User: What is the target?

Model: It is a cupin 2 conserved barrel domain-containing protein from the Microgenomates group, possibly just one domain of it.

User: Where does the antibody Fv sit on it, given these sequences?

Target: MMSKIYYRRLLLAIIIRGNKTPSKTTFYSPSTAPFQIGTIVKKSGETIRPHMHNEPVKTVRATQEVLVVERGKLIVDLYAPNGKRVHKVTLSGGDKIFLAAGGHGFKMLEDTVIFEVKQGPYPGYEKAKRYLDHHDSR

Starting Fv: VH: QVKLQQSGAEFVKAGASVKLSCKTSGYTFTEKYSHWVKQSPGQGLEWIGEINPDGDYINYNQKFKGKATLTVDKSSSTAYMHLNSLTSEDSAVYYCTSIPRNIESWGQGTTVTVSS VL: DIELTQSPLSLPVSLGDQASISCTSSQSLLSYNGNTYLHWYLQKPGQSPKLLIYTVSNRASGVPDRFSGSGSGTDFTLKISRVEAADLGIYFCSQDGFDPITFGGGTKLEIK

Co-folded model of the target and the binder:
């Protein structure tokens, strides 16, 4: 099942649980988001016509990402733009999370494998992140 | 439809404390932050603070730190605000409000009157 | 703290007039993500505030299209194209993009 997590008026994340598959093709992210995420549901014999997408010039101000938990279990901490943790959620194998805004951190509860899609281009290790913790504790 | 029902008017002496409540009915308590706002006669609106549905994130306006304490009871979908050491300056109408985007509701307000 | 200054403080109008209310912030309200979290509320006598416009220009559910918001940076405007009796009350702007959340001092819309 899909759930949305906000801080005030800001969408932080969308969680898509792996134990429920929609009965039909479903799109989850807002139409205005740089990432359009969805689940495509088709029967044997159905087709999607060959096509190319129109490629207008776009300006992207956010680094959004999608994580798919292939196996394992983790806690995702979600942070508001003020740097404070405002929510946490546990994910397990089959679950997906779209990280739309704010900050985030992870704690693995067991050996975990995650497939990640992230808005590029990659700006280099030094420019990619700023850390929100003040100590080594996690 | 989200509906916020606040507790009744409070008439108290200076130095006392009060605990105001704000009960959410409808389906979205766990998706919304509870905010508290003060409206004094002849003054505008002042934001007191916010608390998440789990009660483990609280952010206060610095002006109200030490005056107000925010809590939630998730099982009853109720947010609370405790005001301590009341003075006449605390006499006001206090609103709770819930905020996500475009589904904002305000409670009807609770009047607190502090006598000297 | 971000101060929001509204103008005018009182706005007497006739029914059917256009009304315009200004809100000016002490610093830019443009957030790091390109959004501007400036909102407008109406408080009718004896009632709690009610959201009219969120994020500069988006009407809340049930708000008639005669209400419109505009602006950027530090200067914002709420317009009512044809004032009706139901529009009377005190209008507040507010920002919740920066801490603490702040409100303008209010503009009273009244029939002259």
């Amino acid at each position: 099942m899909m759930s949305k997590i906000y801080y005030r008026r800001l969408l932080l994340a969308i969680i898509i649980r792996g134990n429920k598959t929609p009965s039909k093709t479903t799109f989850y992210s807002p139409s205005t988001a740089p990432f359009q995420i969805g689940t495509i549901v088709k029967k044997s014999g159905e087709t999607i016509r060959p096509h190319m997408h129109n490629e207008p010039v776009k300006t992207v101000r956010a680094t959004q990402e999608v994580l798919v938990v292939e196996r394992g279990k983790l806690i995702v901490d979600l942070y508001a733009p003020n740097g404070k943790r405002v929510h946490k959620v546990t994910l397990s194998g089959g679950d997906k999370i779209f990280l739309a805004a704010g900050g985030h951190g992870f704690k693995m509860l067991e050996d975990t494998v995650i497939f990640e899609v992230k808005q590029g281009p990659y700006p280099g290790y030094e420019k990619a992140k700023r850390y929100l913790d003040h100590h080594d504790s996690r | 439809q989200v509906k916020l029902q606040q507790s009744g008017a409070e008439f108290v002496k200076a130095g006392a404390s009060v605990k105001l409540s704000c009960k959410t009915s409808g389906y979205t308590f766990t998706e919304k932050y509870s905010h508290w706002v003060k409206q004094s006669p002849g003054q505008g609106l002042e934001w007191i603070g916010e608390i998440n549905p789990d009660g483990d994130y609280i952010n206060y306006n610095q002006k109200f730190k030490g005056k107000a304490t925010l809590t939630v009871d998730k099982s009853s979908s109720t947010a609370y605000m405790h005001l301590n050491s009341l003075t006449s300056e605390d006499s006001a109408v206090y609103y709770c409000t819930s905020i996500p985007r475009n589904i904002e509701s305000w409670g009807q307000g609770t009047t607190v009157t502090v006598s000297s | 703290d971000i101060e929001l200054t509204q103008s005018p403080l009182s706005l007497p109008v006739s029914l059917g007039d256009q009304a315009s209310i200004s809100c000016t912030s002490s610093q830019s309200l443009l957030s790091y993500n390109g959004n501007t979290y400036l909102h407008w509320y109406l408080q009718k006598p004896g009632q709690s505030p009610k959201l009219l416009i969120y994020t500069v220009s988006n009407r809340a559910s049930g708000v008639p299209d005669r209400f419109s918001g505009s602006g950027s940076g530090t200067d914002f405007t709420l317009k009512i194209s044809r004032v009706e009796a139901a529009d009377l009350g005190i209008y507040f702007c507010s920002q919740d993009g920066f801490d603490p959340i702040t409100f303008g001092g209010g503009t009273k819309l009244e029939i002259k």

Model: It covers two stretches of strand and loop, around target Y7, R8 and R9 and from target P81 to V86. Numbering is sequential along each chain, and binder residues carry VH or VL. All structures and binding outcomes here are predictions, with no measurements behind them. Each round is compared with the reference, the best design so far.

User: What do VH I99Y and E104D do in the first round?

Model: The prediction is essentially unchanged, so the starting design remains the reference. In CDR-H3, tyrosine lies against target R8 and R9 as isoleucine did, and the shorter aspartate keeps the salt bridge to R9.

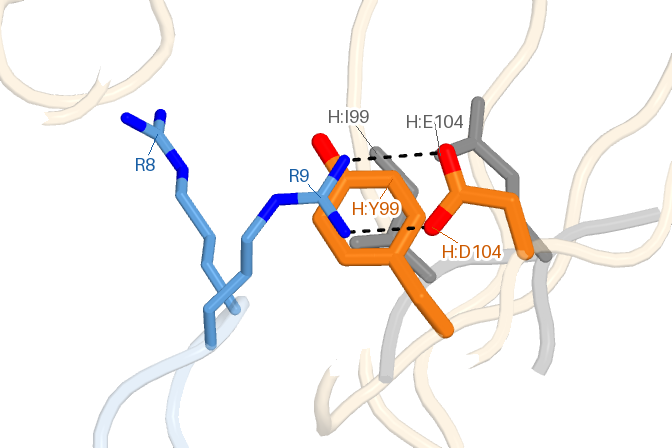
VH I99Y and E104D beside target R8 and R9, with old side chains gray, new ones orange and target residues blue. Dashes in these pictures mark polar contacts in a single prediction; the text follows the consensus of the predictions, so the two can differ.

User: How about VH Y57W with VL H39T, Y54R and I101L?

Model: The calculation strongly disfavors them, and finds no reliable pose. In the reference, VH Y57 in CDR-H2 hydrogen-bonds to target Y7 and N82, VL H39 hydrogen-bonds to target R9, and VL I101 rests against target R8. Tryptophan lacks tyrosine's hydroxyl, and VL R54 puts positive charge near target R9, but no single cause can be isolated.

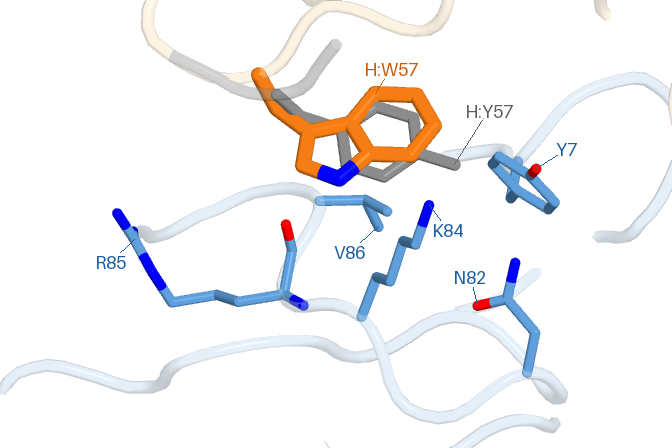
VH Y57W with target Y7, N82, K84, R85 and V86.

User: And VH Y33D with VL D96T, F98V and D99E?

Model: This variant is much less likely to bind, by the model, and cannot be placed with confidence. VH Y33 in CDR-H1 had leaned on target Y7, while VL D96 and D99 in CDR-L3 formed salt bridges with target R9 and R8, respectively. Losing the ring and the charge at VL 96 plausibly costs the most.

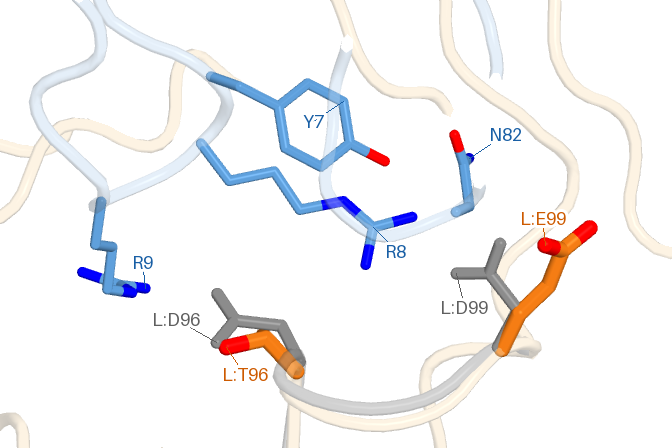
VL D99E and D96T laid onto the reference pose, with target Y7, R8, R9 and N82.

User: What happens with VH E50L and D54S?

Model: They come out far behind in the prediction, with the pose unresolved. In CDR-H2, VH E50 had hydrogen-bonded to target Y7 and paired with target R8, and leucine can do neither. VH D54 only grazed target H87, making E50L the likelier cause.

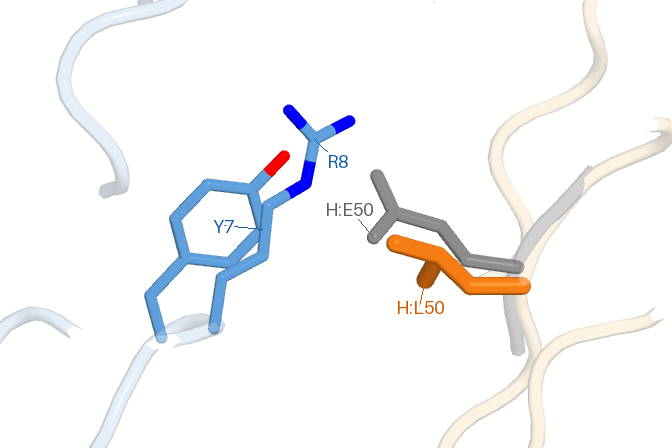
VH E50L laid onto the reference pose, with target Y7 and R8.

User: What about VH N52G and Y57V with VL F98I and I101L?

Model: These are predicted to destabilize the complex severely, leaving no trustworthy pose. Glycine has no side chain to replace the hydrogen bond from VH N52 to the backbone of target V86. Valine lacks the reach and hydroxyl of VH Y57, which spanned target Y7, K84 and V86. The VL substitutions near target R8 may also contribute.

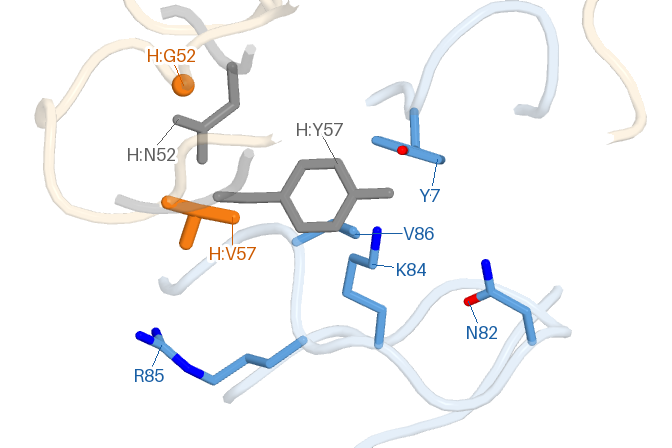
VH Y57V and N52G with target Y7, N82, K84, R85 and V86.

User: How do VH Y33L and Y57L fare?

Model: The pair is disfavored by the calculation. VH L33 still meets target Y7 but loses the hydrogen bond to the V86 backbone. VH L57 sits against target R85 and V86, without tyrosine's bonds to Y7 and N82. New contacts from VH E31 to target K4 and Y6 apparently fail to compensate.

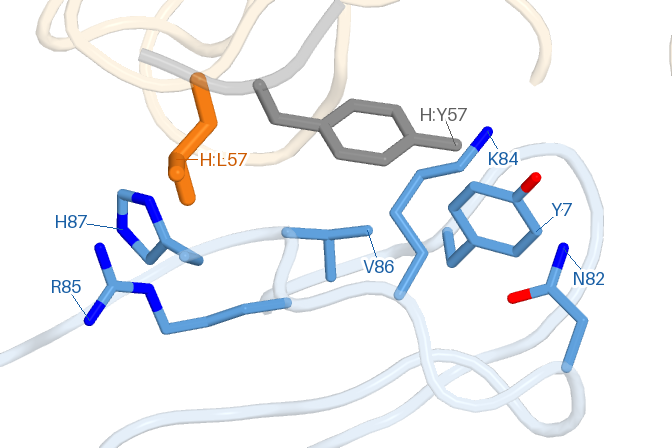
VH Y57L with target Y7, N82, K84, R85, V86 and H87.

User: And VH Y33H and R101Q with VL D96E and D99R?

Model: The model rates binding far less likely and settles on no dependable pose. VL D99R turns the salt-bridge partner of target R8 into a like charge, a plausible source of repulsion. The other substitutions alter residues touching target Y7 and R9, so the cause may be shared.

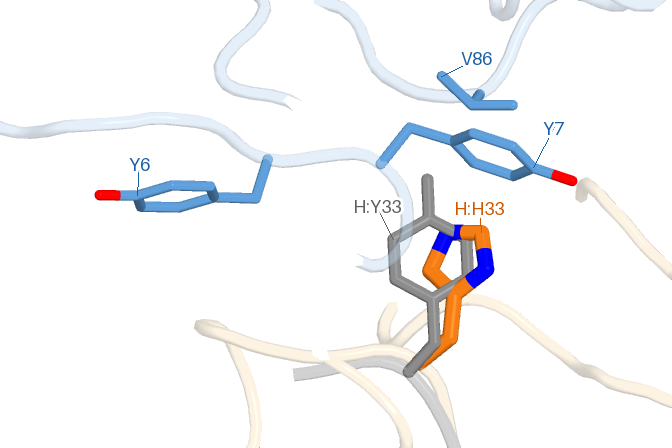
VH Y33H laid onto the reference pose, with target Y6, Y7 and V86.

User: What comes of VH D54N and I99L?

Model: They fall well behind in the prediction. VH L99 only brushes target R8 and R9, where isoleucine fitted closely, and VH N54 stays peripheral near target H87 and K88. VH Y57 also loses its bond to target N82, and VH E50 its packing against target Y7. Since tyrosine was tolerated at VH 99, leucine's shape or the lost charge at VH 54 may be responsible.

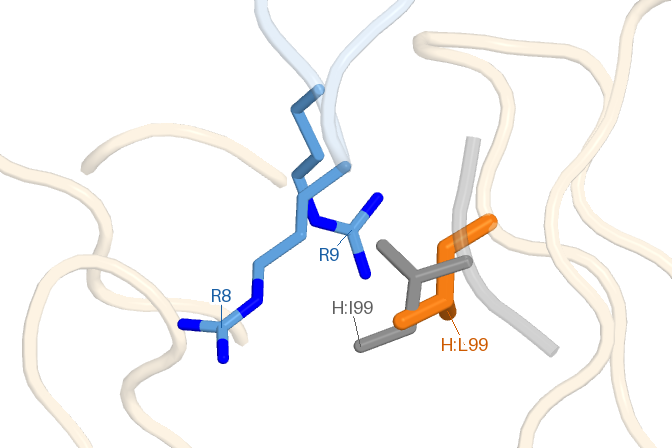
VH I99L beside target R8 and R9.

User: What about VH P100R with VL Y32F?

Model: This pair is predicted to stabilize the complex and becomes the reference. Proline hardly reached target R8 and R9, whereas the long arginine lies along target Y6 and hydrogen-bonds to the K4 backbone. VH H35 gains contact with target R8, and VH R101 a backbone hydrogen bond to it. In CDR-L1, VL 32 trades packing against target P81 for a faint touch of R61, so the gain probably comes from CDR-H3.

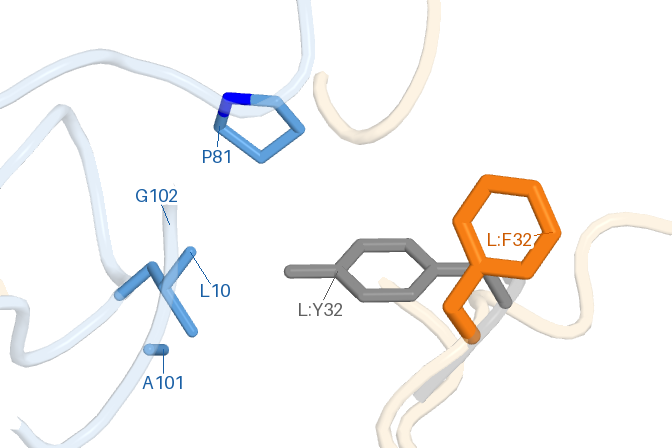
VL Y32F with target L10, P81, A101 and G102.

User: And VH P53G with VL F32S?

Model: The calculation is indifferent, and the reference stays. VH 53 has no persistent target contact before or after, and serine at VL 32 gives up only that faint touch of target R61. The ring there seems dispensable.

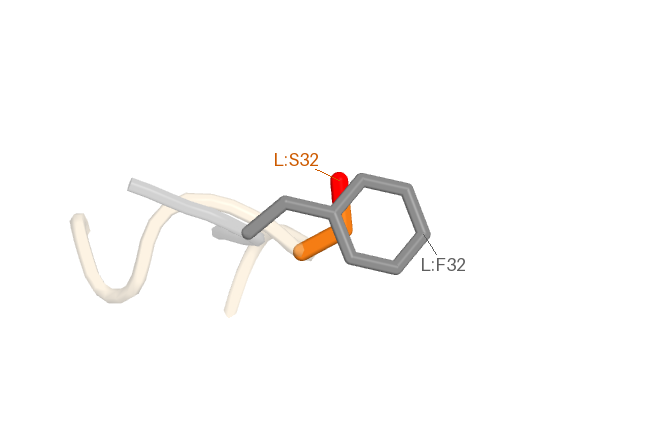
VL F32S, with no target residue near enough to draw.

User: How do VH E31D, Y33I, R101P and E104D do?

Model: They come out ahead in the prediction and form the new reference. VH D31, where glutamate had no stable contact, meets target K4 and bonds backbone to backbone with Y6. VH I33 keeps target Y7 but lets go of V86, and VH D104 retains the salt bridge to target R9.

VH P101 nestles against target Y6 and R9, giving up arginine's backbone hydrogen bonds, while the backbone of VH R100 bonds to R9 and its link to target K4 disappears. Proline may steady the loop and remove a charge beside the target's arginines, though no substitution can be credited alone.

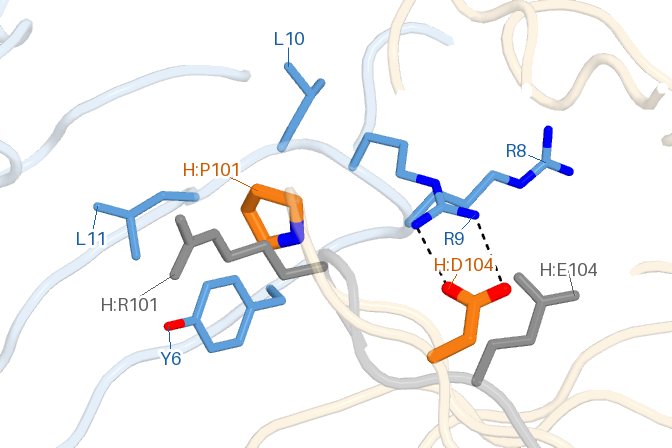
VH R101P and E104D with target Y6, R8, R9, L10 and L11.

User: What about VH D31Y, K32R and E50D with VL D96S?

Model: A large destabilization is predicted. VH Y31 trades target K4 and Y6 for S3, I5, I15, R17 and V89, while VH R32 remains marginal. The shorter VH D50 loses its bonds to target Y7 and R8, and VL S96 loses the salt bridge to target R9. VH I33 and Y57 also lose interactions with Y7. New peripheral contacts seem unable to offset a weakened center.

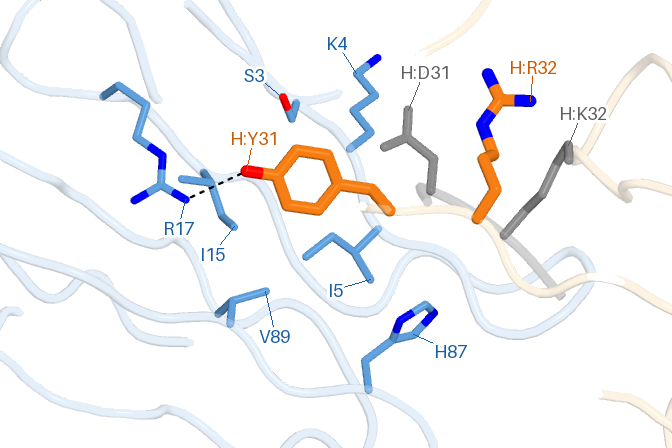
VH D31Y and K32R with target S3, K4, I5, I15, R17, H87 and V89.

User: And VH K32L with VL A60V?

Model: The predicted outcome is level, so neither is kept. Leucine in CDR-H1 sits closer against target Y6 than lysine did, but VL D96 loses some packing with target R9. VL 60 makes no lasting target contact either way.

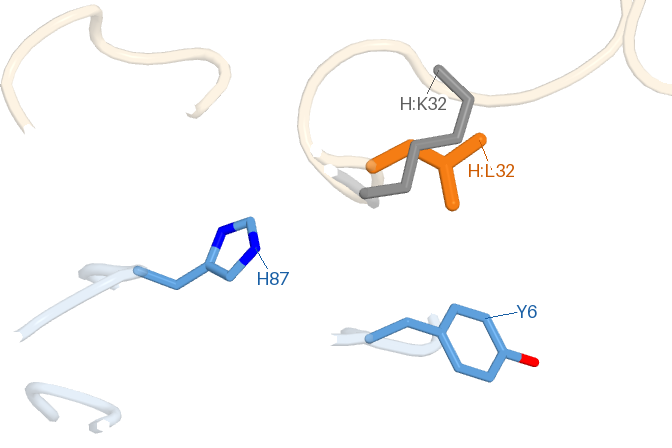
VH K32L with target Y6 and H87.

User: What do VH Y27V and Y57N do with VL Y37H and D99G?

Model: They are heavily disfavored by the calculation. VH N57 bonds to the backbone of target R85 but abandons tyrosine's contacts with Y7, N82, K84 and V86. VL H37 loses tyrosine's contact with target R9, and VL G99 offers target R8 a backbone hydrogen bond in place of a salt bridge. VH V27 gives up only a glancing contact with target Y6.

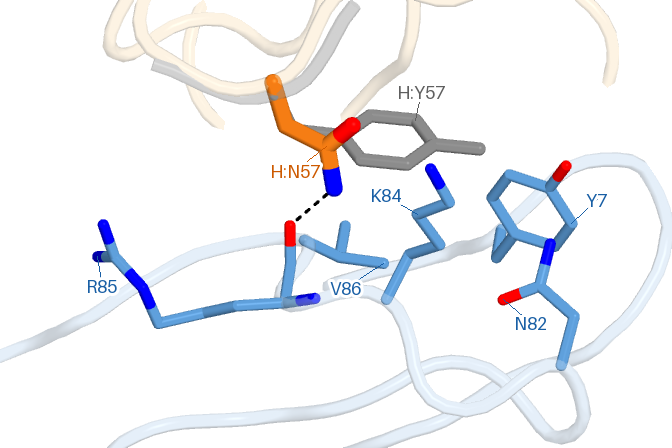
VH Y57N with target Y7, N82, K84, R85 and V86.

User: How about VH R100I and I103T with VL Y37R and I101T?

Model: Binding becomes much less likely, by the model. VH I100 preserves arginine's contacts with target Y6 and R9, and VH 103 stays marginal. However, VL R37 and T101 only skim target R9 and R8, respectively. VL H39 loses R9, and VH D31 its backbone bond to target Y6. Replacing an aromatic neighbor of R9 with a positive charge may unsettle its pocket.

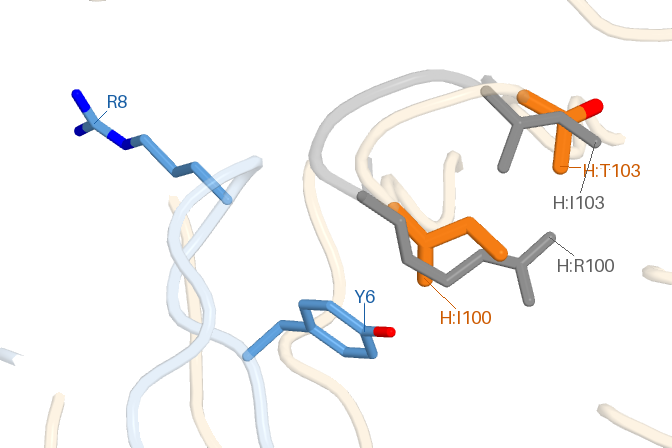
VH R100I and I103T with target Y6 and R8.

User: And VH T30S with K32L?

Model: They come out about even in the prediction, leaving the reference in place. Both CDR-H1 positions touch the target only lightly before and after, around H87 and Y6. VH I33 loses its packing against target Y7 without evident cost.

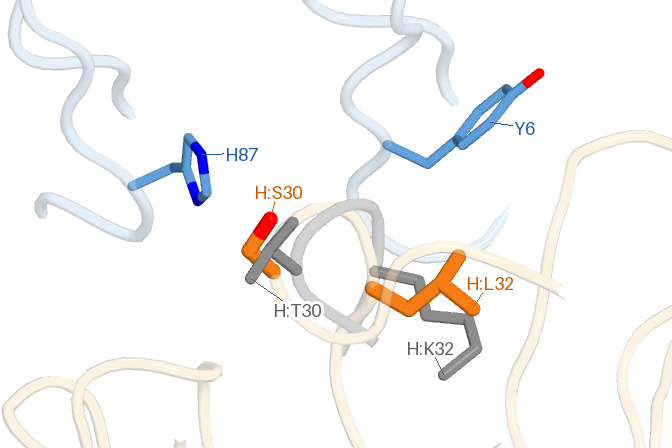
VH T30S and K32L with target Y6 and H87.

User: Which design is best overall?

Model: It carries VH E31D, Y33I, P100R, R101P and E104D with VL Y32F. It comes out far ahead of the start in the prediction, though its modelled interface is only moderately confident.

Its sequence: VH: QVKLQQSGAEFVKAGASVKLSCKTSGYTFTDKISHWVKQSPGQGLEWIGEINPDGDYINYNQKFKGKATLTVDKSSSTAYMHLNSLTSEDSAVYYCTSIRPNIDSWGQGTTVTVSS VL: DIELTQSPLSLPVSLGDQASISCTSSQSLLSFNGNTYLHWYLQKPGQSPKLLIYTVSNRASGVPDRFSGSGSGTDFTLKISRVEAADLGIYFCSQDGFDPITFGGGTKLEIK

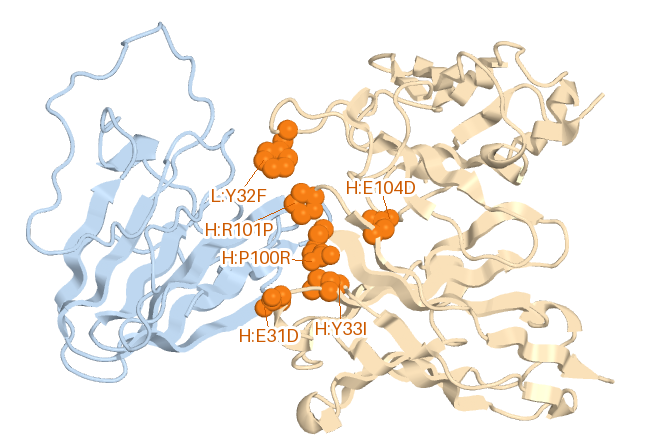
The whole final complex, with the target pale blue, the binder pale orange and side chains that differ from the start as orange spheres.

User: What does this target want from a binder?

Model: The predictions favor surrounding target R8 and R9 with acids: VH E50 and VL D99 for R8, and VL D96 and either acid at VH 104 for R9. VL H39 and Y41 add hydrogen bonds to R9, while VH I99, VL Y37 and VL I101 supply close packing.

They also favor tyrosine at VH 57, bonding to target Y7 and N82, with VH N52 holding the V86 backbone and VH D56 pairing with R85. Along target K4 to Y7, the favored combination is VH D31, I33, R100 and P101. VH 30, 32 and 53 and VL 32 and 60 appear more tolerant.

Avoid neutralizing or reversing the acids around target R8 and R9, shortening VH E50, replacing VH Y57, or adding positive charge to VL near those arginines. These substitutions were all tried in combinations, so their individual effects remain inferences.